Designing an antibody against a LytTR-type domain

A glutamate sits in a loop of the target, an HTH LytTR-type domain-containing protein from Cytophagales, and offers a partner both a negative charge and a polar backbone. Further glutamates and several hydrophobic residues lie nearby. All structures and outcomes here are computed, and none comes from an experiment.

Target sequence: MIKINYPQSNEILFLRGDINYTEFHLVDGKKVVSSFTLLRHQEKLGGFIRVSKNHLVNPEYVEEMELFGVYASLKMANGNLLKISRRRINYVKNSISIIK

Starting antibody Fv: VH: EVQLVESGAEVKKPGSSVKVSCKASGGNFRTLRFSWVRQAPGQGLEWMGRILVRPDVTRYAQKFQGRVTITADESTSTAYMELSSLRSEDTAVYYCARIERVGLKAYLAYWGQGTTVTVSS VL: QSALTQPASVSGSLGQSVTISCTGTSSDGGGLDFVSWYQQHPGKAPNLMIYDTTRASGVSNRFSGSKSGNTASLTISGLQAEDEADYYCSSYLSGGRIVFGGGTKLTVL

Computed backbone of the complex, before any changes:
Amino acid sequence: MIKINYPQSNEILFLRGDINYTEFHLVDGKKVVSSFTLLRHQEKLGGFIRVSKNHLVNPEYVEEMELFGVYASLKMANGNLLKISRRRINYVKNSISIIK
Amino acid sequence: EVQLVESGAEVKKPGSSVKVSCKASGGNFRTLRFSWVRQAPGQGLEWMGRILVRPDVTRYAQKFQGRVTITADESTSTAYMELSSLRSEDTAVYYCARIERVGLKAYLAYWGQGTTVTVSS
Amino acid sequence: QSALTQPASVSGSLGQSVTISCTGTSSDGGGLDFVSWYQQHPGKAPNLMIYDTTRASGVSNRFSGSKSGNTASLTISGLQAEDEADYYCSSYLSGGRIVFGGGTKLTVL
């Protein structure tokens, strides 16, 4: 049972998970906090891309993928850089290549 | 039934500004992305900039940085391009276009009919 | 400094094939990885024909796009009178930016 005002997917830039909570980072700069895990939200948000243990991103707001040797980051539409975990780099690269 | 309808032709004096509108139909306006492209008489296409309606972010071509402002109004489903400090070389047809993506790449899928802006003394 | 180079004009006879090239400059090296093609008849807005190598909806299969190295090509087979138009390539640049080639006037003889 979820007791949050769930944002529309086009309002979400990315989600950030911590130990007990997930933050929705919205396009207007606001944050909404949920008591559910990042994985739970990932199951509801079809098409969002898990880029690390702590970040689930809306591919509609990804601008660039930056590569520095073995490291990679996503540049979001609002300028945020979100680190991609090394084991997920190829998965994220492939997921982004099919964004419509 | 995607349509982009632009505002009518304008005649402007040097030093003034022009604001061209582009009313969009078809699709959910909040999710749309628009470019503005101009074409001087007898010349090629020149990209000016683009906007994501949400989160309301823009990018401008370097040539126009500082003179162009691109905006969008969700309440009227209309995108705008304003060009300031007009000169005679700004005489052109101004097109709005809807952006579509493949991965992180983009192309201009639908075009407005164009707005002729004439800058003369 | 990225630029796209197209021939200023090409011509072909009815029923023949023509190819219009679009070449990136050495200053952009390998930036020509997603090219789209637009057709523009006089007095009209441009119309999307090809994005990457995919035909836009409603575009005749006489139009095909290809790419090799730093050159993209638009091939029009079975030339018809209505194919006489200006053709522009464009390439996607990072950061949501786009650049156009100078355009090619196609004359059908």
């Amino acid at each position: 049972m979820i007791k949050i005002n769930y944002p529309q997917s086009n309002e979400i830039l990315f989600l950030r998970g911590d130990i007990n909570y997930t933050e929705f980072h919205l396009v207007d700069g606001k944050k909404v906090v949920s008591s559910f895990t990042l994985l739970r939200h990932q199951e509801k948000l079809g098409g969002f891309i898990r880029v690390s243990k702590n970040h689930l991103v809306n591919p509609e707001y990804v601008e660039e993928m930056e590569l520095f040797g073995v490291y990679a980051s996503l540049k979001m539409a609002n300028g945020n850089l979100l680190k991609i975990s090394r084991r997920r780099i190829n998965y994220v690269k492939n997921s982004i290549s099919i964004i419509k | 039934e995607v349509q982009l309808v632009e505002s009518g032709a304008e005649v402007k004096k040097p030093g003034s500004s022009v604001k061209v509108s582009c009313k969009a139909s078809g699709g959910n306006f909040r999710t749309l992305r628009f470019s503005w492209v101009r074409q001087a008489p007898g010349q090629g296409l020149e990209w000016m900039g683009r906007i994501l309606v949400r989160p309301d972010v823009t990018r401008y071509a370097q040539k126009f940085q500082g003179r162009v402002t691109i905006t969008a109004d969700e309440s009227t489903s209309t995108a705008y391009m304003e060009l300031s400090s007009l000169r005679s070389e700004d005489t052109a047809v101004y097109y709005c276009a809807r952006i579509e993506r493949v991965g992180l790449k983009a192309y201009l899928a639908y075009w407005g009919q164009g707005t002729t802006v004439t800058v003369s003394s | 400094q990225s630029a796209l180079t197209q021939p200023a004009s090409v011509s072909g006879s009815l029923g023949q094939s023509v190819t219009i090239s679009c070449t990136g400059t050495s200053s952009d090296g390998g930036g020509l990885d997603f090219v789209s093609w637009y057709q523009q008849h006089p007095g009209k807005a441009p119309n999307l024909m090809i994005y990457d190598t995919t035909r836009a909806s409603g575009v005749s299969n006489r139009f095909s796009g290809s790419k090799s190295g730093n050159t993209a090509s638009l091939t029009i087979s079975g030339l018809q009178a209505e194919d006489e138009a200006d053709y522009y390539c464009s390439s996607y640049l990072s950061g949501g930016r786009i650049v156009f080639g100078g355009g090619t006037k196609l004359t059908v003889l």

Numbering is sequential along each chain, and antibody residues are marked heavy or light. At the start, heavy R33 pairs with that loop glutamate, target E60, and other contacts come from CDR-H2, CDR-H3 and CDR-L3. Each candidate is made from the best design so far, called the baseline, and compared with it.

Problem: What does heavy R30G/R50L, in CDR-H1 and CDR-H2, do?

Solution: The predicted effect is neutral, and the baseline stays. Heavy R30 only grazes target Q8 and N10, while heavy R50 forms a salt bridge with target E63. Neither replacement holds a contact, and the bridge from heavy R54 to target E11 also goes, suggesting that these charge pairs are dispensable.

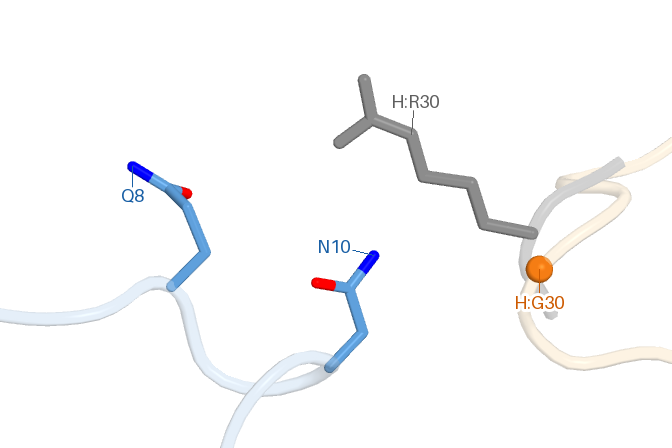
Heavy R30G near target Q8 and N10, with the old side chain gray, the new one orange and target residues blue. Dashes in these pictures mark polar contacts in a single prediction; the text counts only contacts that most of the models share.

Problem: How does heavy R54H, in CDR-H2, fare?

Solution: The candidate is predicted to bind more weakly and is dropped. Histidine rests against target V27 instead of pairing with target E11, and heavy P55 loses contact with target A77. The previous candidate gives up the same bridge harmlessly, so the ring's fit is a likelier cause.

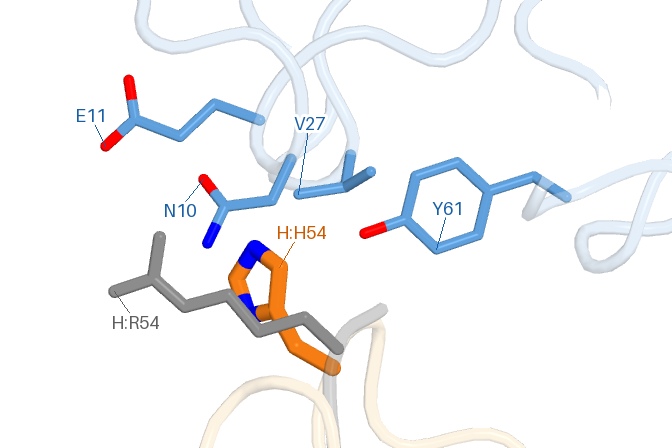
Heavy R54H with target N10, E11, V27 and Y61.

Problem: What follows from heavy R30T alone?

Solution: Predicted binding is about the same, so the swap is not kept. The shorter threonine gives up arginine's faint contact with target Q8 and N10. Heavy R54 again loses its bridge to target E11, and heavy P55 leaves target Y61, at no evident cost.

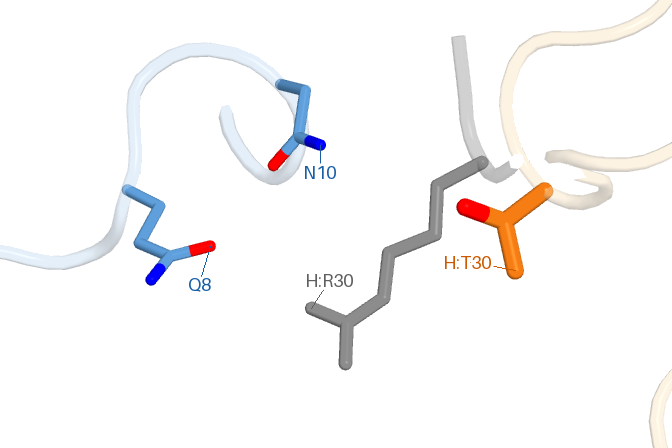
Heavy R30T beside target Q8 and N10.

Problem: What happens with heavy R33E/R101N, in CDR-H1 and CDR-H3?

Solution: The predicted effect is strongly negative, and the baseline stands. Both arginines donate hydrogen bonds to the backbone of target E60; heavy R33 also pairs with its charge, and heavy R101 bonds to the backbone of target V62. The candidate cannot be placed reliably on the target. Charge repulsion and lost reach are plausible causes, but this pair cannot separate them.

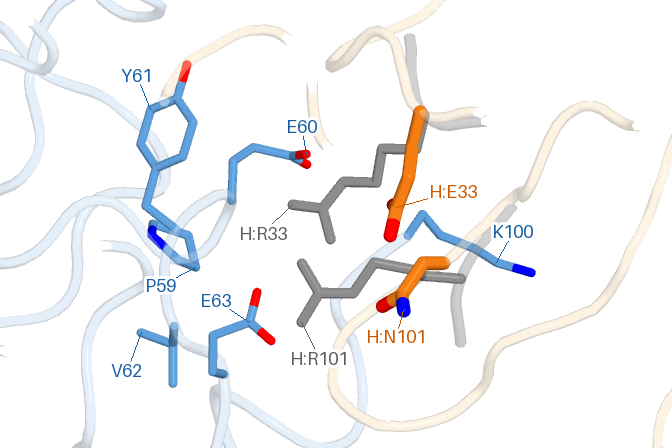
Heavy R33E/R101N laid onto the baseline's pose, near target E60, V62 and E63.

Problem: How does heavy R101M compare with the baseline?

Solution: It is predicted to bind far more weakly and is discarded. No dependable arrangement of the complex emerges. Methionine is long, but its side chain cannot donate arginine's hydrogen bonds to the backbone of target E60 and V62, which probably explains the loss.

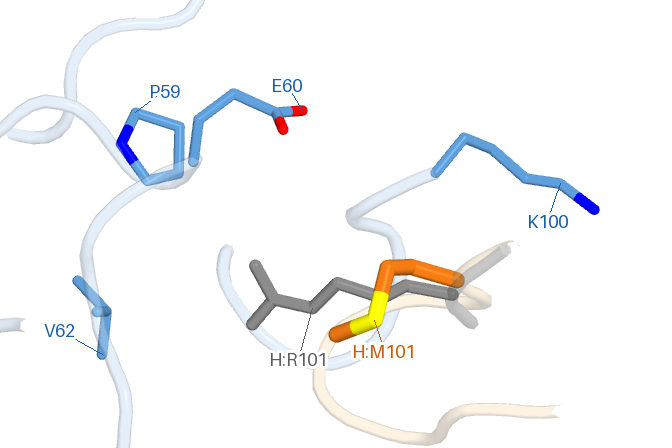
Heavy R101M in the baseline's pose, with target P59, E60, V62 and K100.

Problem: What is the effect of heavy P55Y, in CDR-H2?

Solution: Much weaker binding is predicted, so proline stays. It nestles against target V27, Y61 and A77, whereas the tyrosine candidate's placement is uncertain. A large ring may crowd this patch, and removing proline may loosen the loop.

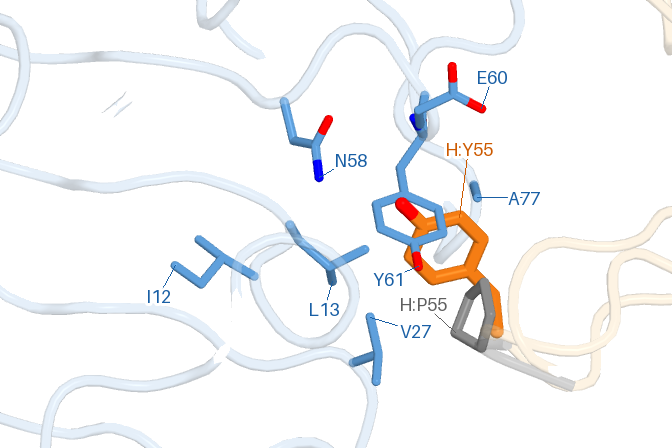
Heavy P55Y laid onto the baseline's pose, among target residues including V27, Y61 and A77.

Problem: What does heavy R101K do in CDR-H3?

Solution: The predicted effect is positive, and this becomes the baseline. Lysine keeps the hydrogen bond to the backbone of target V62 and now lies against target E60 instead of bonding to it. Heavy T31 meets target N10, heavy P55 trades target Y61 for N78, and heavy R54 loses its bridge to target E11. Unlike methionine, lysine remains a charged donor, and its smaller tip may fit better than arginine's.

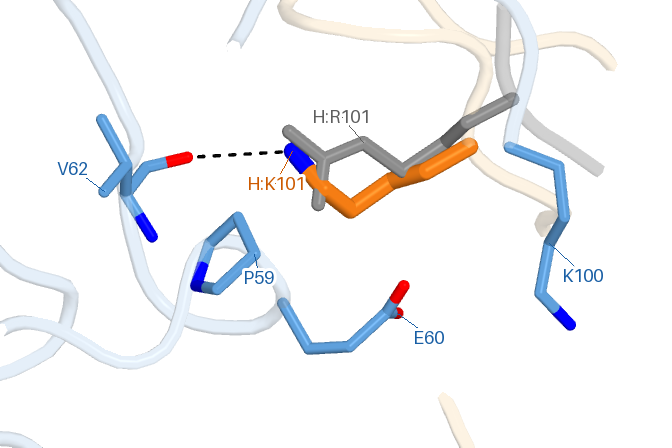
Heavy R101K with target P59, E60, V62 and K100.

Problem: How does light D52L, in CDR-L2, turn out?

Solution: This candidate is predicted to bind more tightly, and the swap is carried forward. Aspartate has no lasting contact, while leucine brushes target I98, and heavy K101 gains a hydrogen bond to the backbone of target P59. A nonpolar side chain may suit the nearby isoleucine, though so faint a contact suggests a partly indirect benefit.

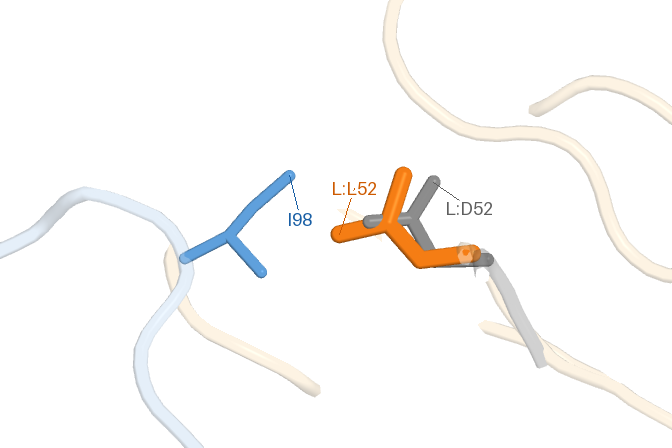
Light D52L beside target I98.

Problem: What comes of heavy I99Q, in CDR-H3?

Solution: The prediction is essentially unchanged, and isoleucine remains. Neither side chain steadily meets the target, which may be why added polarity matters little.

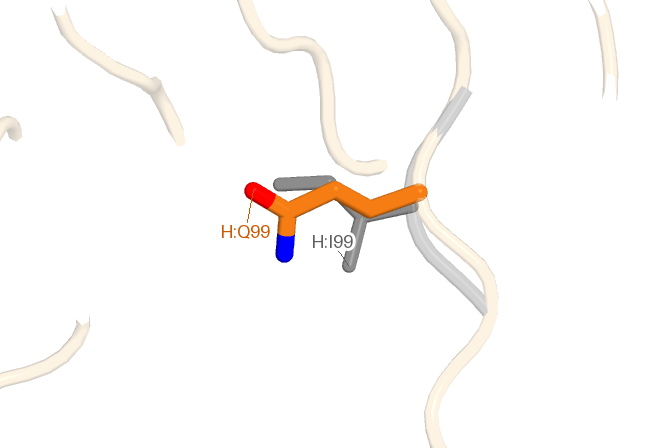
Heavy I99Q, with no target residue close enough to draw.

Problem: How does heavy R54W affect the design?

Solution: Its predicted effect is strongly negative, so it is dropped. In this baseline heavy R54 leans on target V27; with tryptophan, the complex has no trustworthy pose. Together with histidine, this suggests that a flexible, charged chain fits here better than a rigid ring.

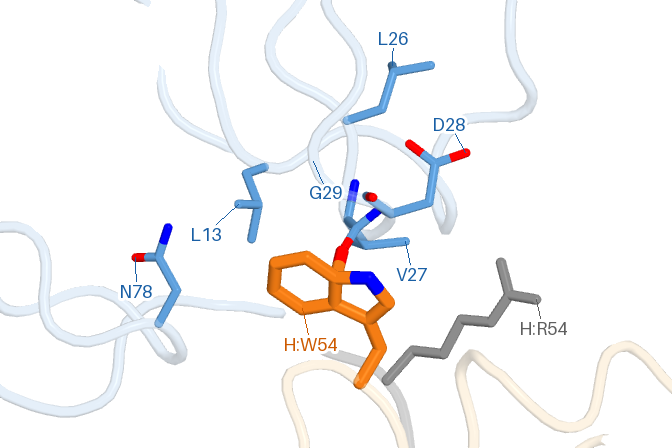
Heavy R54W near target L13, V27, D28 and N78.

Problem: What happens with heavy L104D, in CDR-H3?

Solution: The candidate is predicted to bind much more weakly, and leucine is retained. It sits against target V62, E64, M65 and I96, while the aspartate candidate cannot be positioned with confidence. Burying a negative charge among hydrophobic residues and beside a glutamate is probably costly.

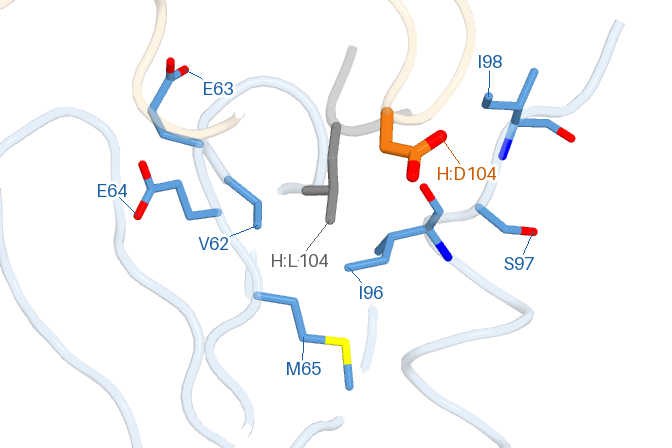
Heavy L104D in the baseline's pose, near target V62, E64, M65 and I96.

Problem: How does heavy P55I fare?

Solution: A large negative effect is predicted, and the baseline holds. Isoleucine keeps proline's contacts with target V27 and A77 and exchanges target N78 for Y61. Heavy R33 gains a salt bridge to target E60 and heavy R54 meets target N10, but heavy T31 leaves that asparagine and heavy K101 loses its bond to target P59. Since tyrosine also does poorly, proline's hold on the loop's shape may matter more than hydrophobic contact alone.

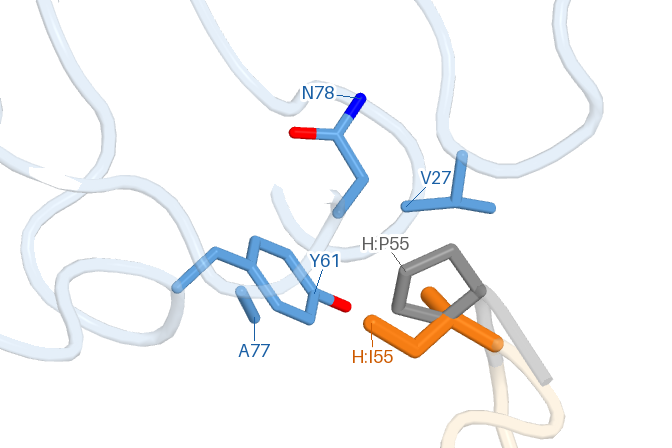
Heavy P55I with target V27, Y61, A77 and N78.

Problem: What does heavy R50K, in CDR-H2, change?

Solution: The predicted effect is neutral, and arginine stays. Its salt bridge with target E63 shrinks to a glancing contact with lysine. As with the earlier candidate carrying leucine here, the bridge appears to add little.

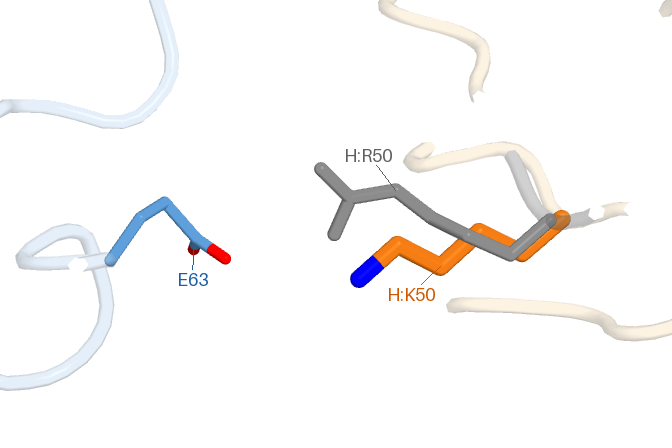
Heavy R50K beside target E63.

Problem: What is the result of light S94Y, in CDR-L3?

Solution: Weaker binding is predicted, so the swap is set aside. Serine and tyrosine both only skim target E64, and the contacts do not explain the difference.

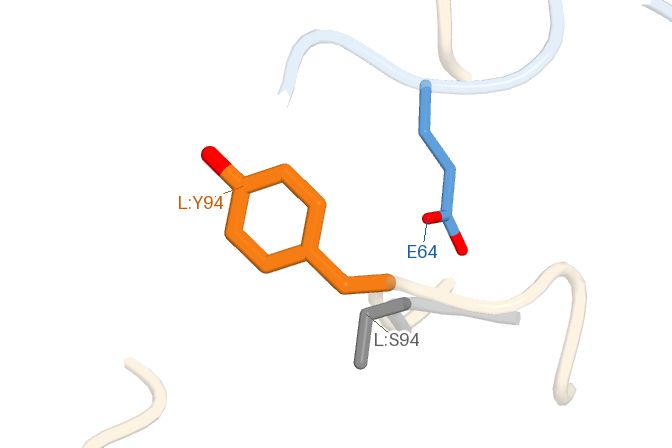
Light S94Y beside target E64.

Problem: What does heavy L32M/V57T, in CDR-H1 and CDR-H2, do?

Solution: The predicted effect is positive, and both swaps enter the baseline. Heavy position 32 has no steady target contact before or after. At heavy 57, valine's slight touch on target A77 becomes a hydrogen bond from threonine to its backbone, and heavy L52 settles against the same alanine. Threonine adds a hydroxyl at nearly the same size, a plausible benefit, but neither swap is tested alone.

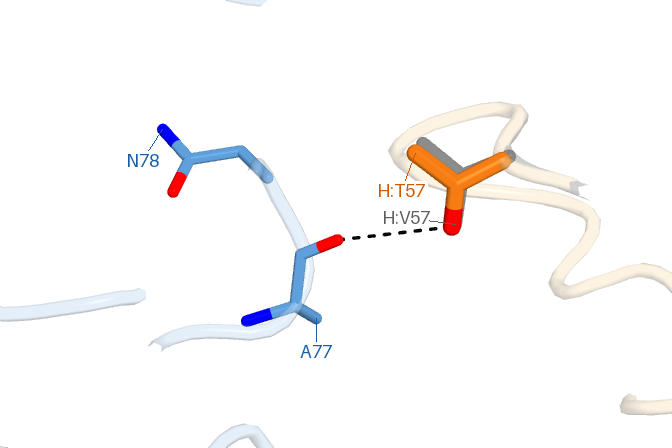
Heavy V57T with target A77 and N78.

The best design overall combines heavy L32M/V57T/R101K with light D52L. It is predicted to bind far more tightly than the start, and its interface is modelled with confidence.

Final sequence: VH: EVQLVESGAEVKKPGSSVKVSCKASGGNFRTMRFSWVRQAPGQGLEWMGRILVRPDTTRYAQKFQGRVTITADESTSTAYMELSSLRSEDTAVYYCARIEKVGLKAYLAYWGQGTTVTVSS VL: QSALTQPASVSGSLGQSVTISCTGTSSDGGGLDFVSWYQQHPGKAPNLMIYLTTRASGVSNRFSGSKSGNTASLTISGLQAEDEADYYCSSYLSGGRIVFGGGTKLTVL

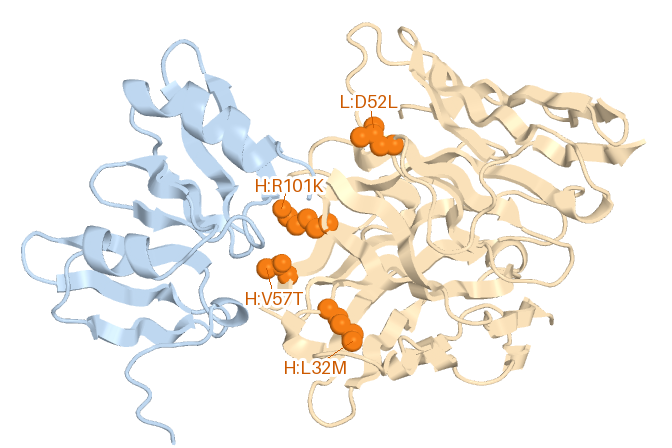
The final complex, with the target pale blue, the binder pale orange and side chains that differ from the start as orange spheres.

Against this target, the predictions favor hydrogen bonds to the backbone around target E60, flanked by close hydrophobic packing. Heavy 101 does best with a positively charged donor, lysine ahead of arginine, reaching the backbone of target P59 and V62. Heavy R33 bonds to the backbone of target E60 and, in the final design, pairs with target E63, though it is never swapped alone. On one flank, heavy 104 favors hydrophobic leucine against target V62, E64 and I96, and leucine is preferred to aspartate at light 52. On the other, the predictions favor proline at heavy 55 against target V27, A77 and N78, with flexible arginine at heavy 54. Heavy T57, favored together with heavy M32, adds a bond to the backbone of target A77, while the backbone of light G95 bonds to target E64.

The predictions argue against rings at heavy 54, bulkier replacements for heavy P55, a nonpolar side chain at heavy 101, an acid at heavy 104, tyrosine at light 94, and the heavy R33E/R101N pair. Salt bridges from heavy 50 and 54 appear to matter less than backbone hydrogen bonds and a close fit.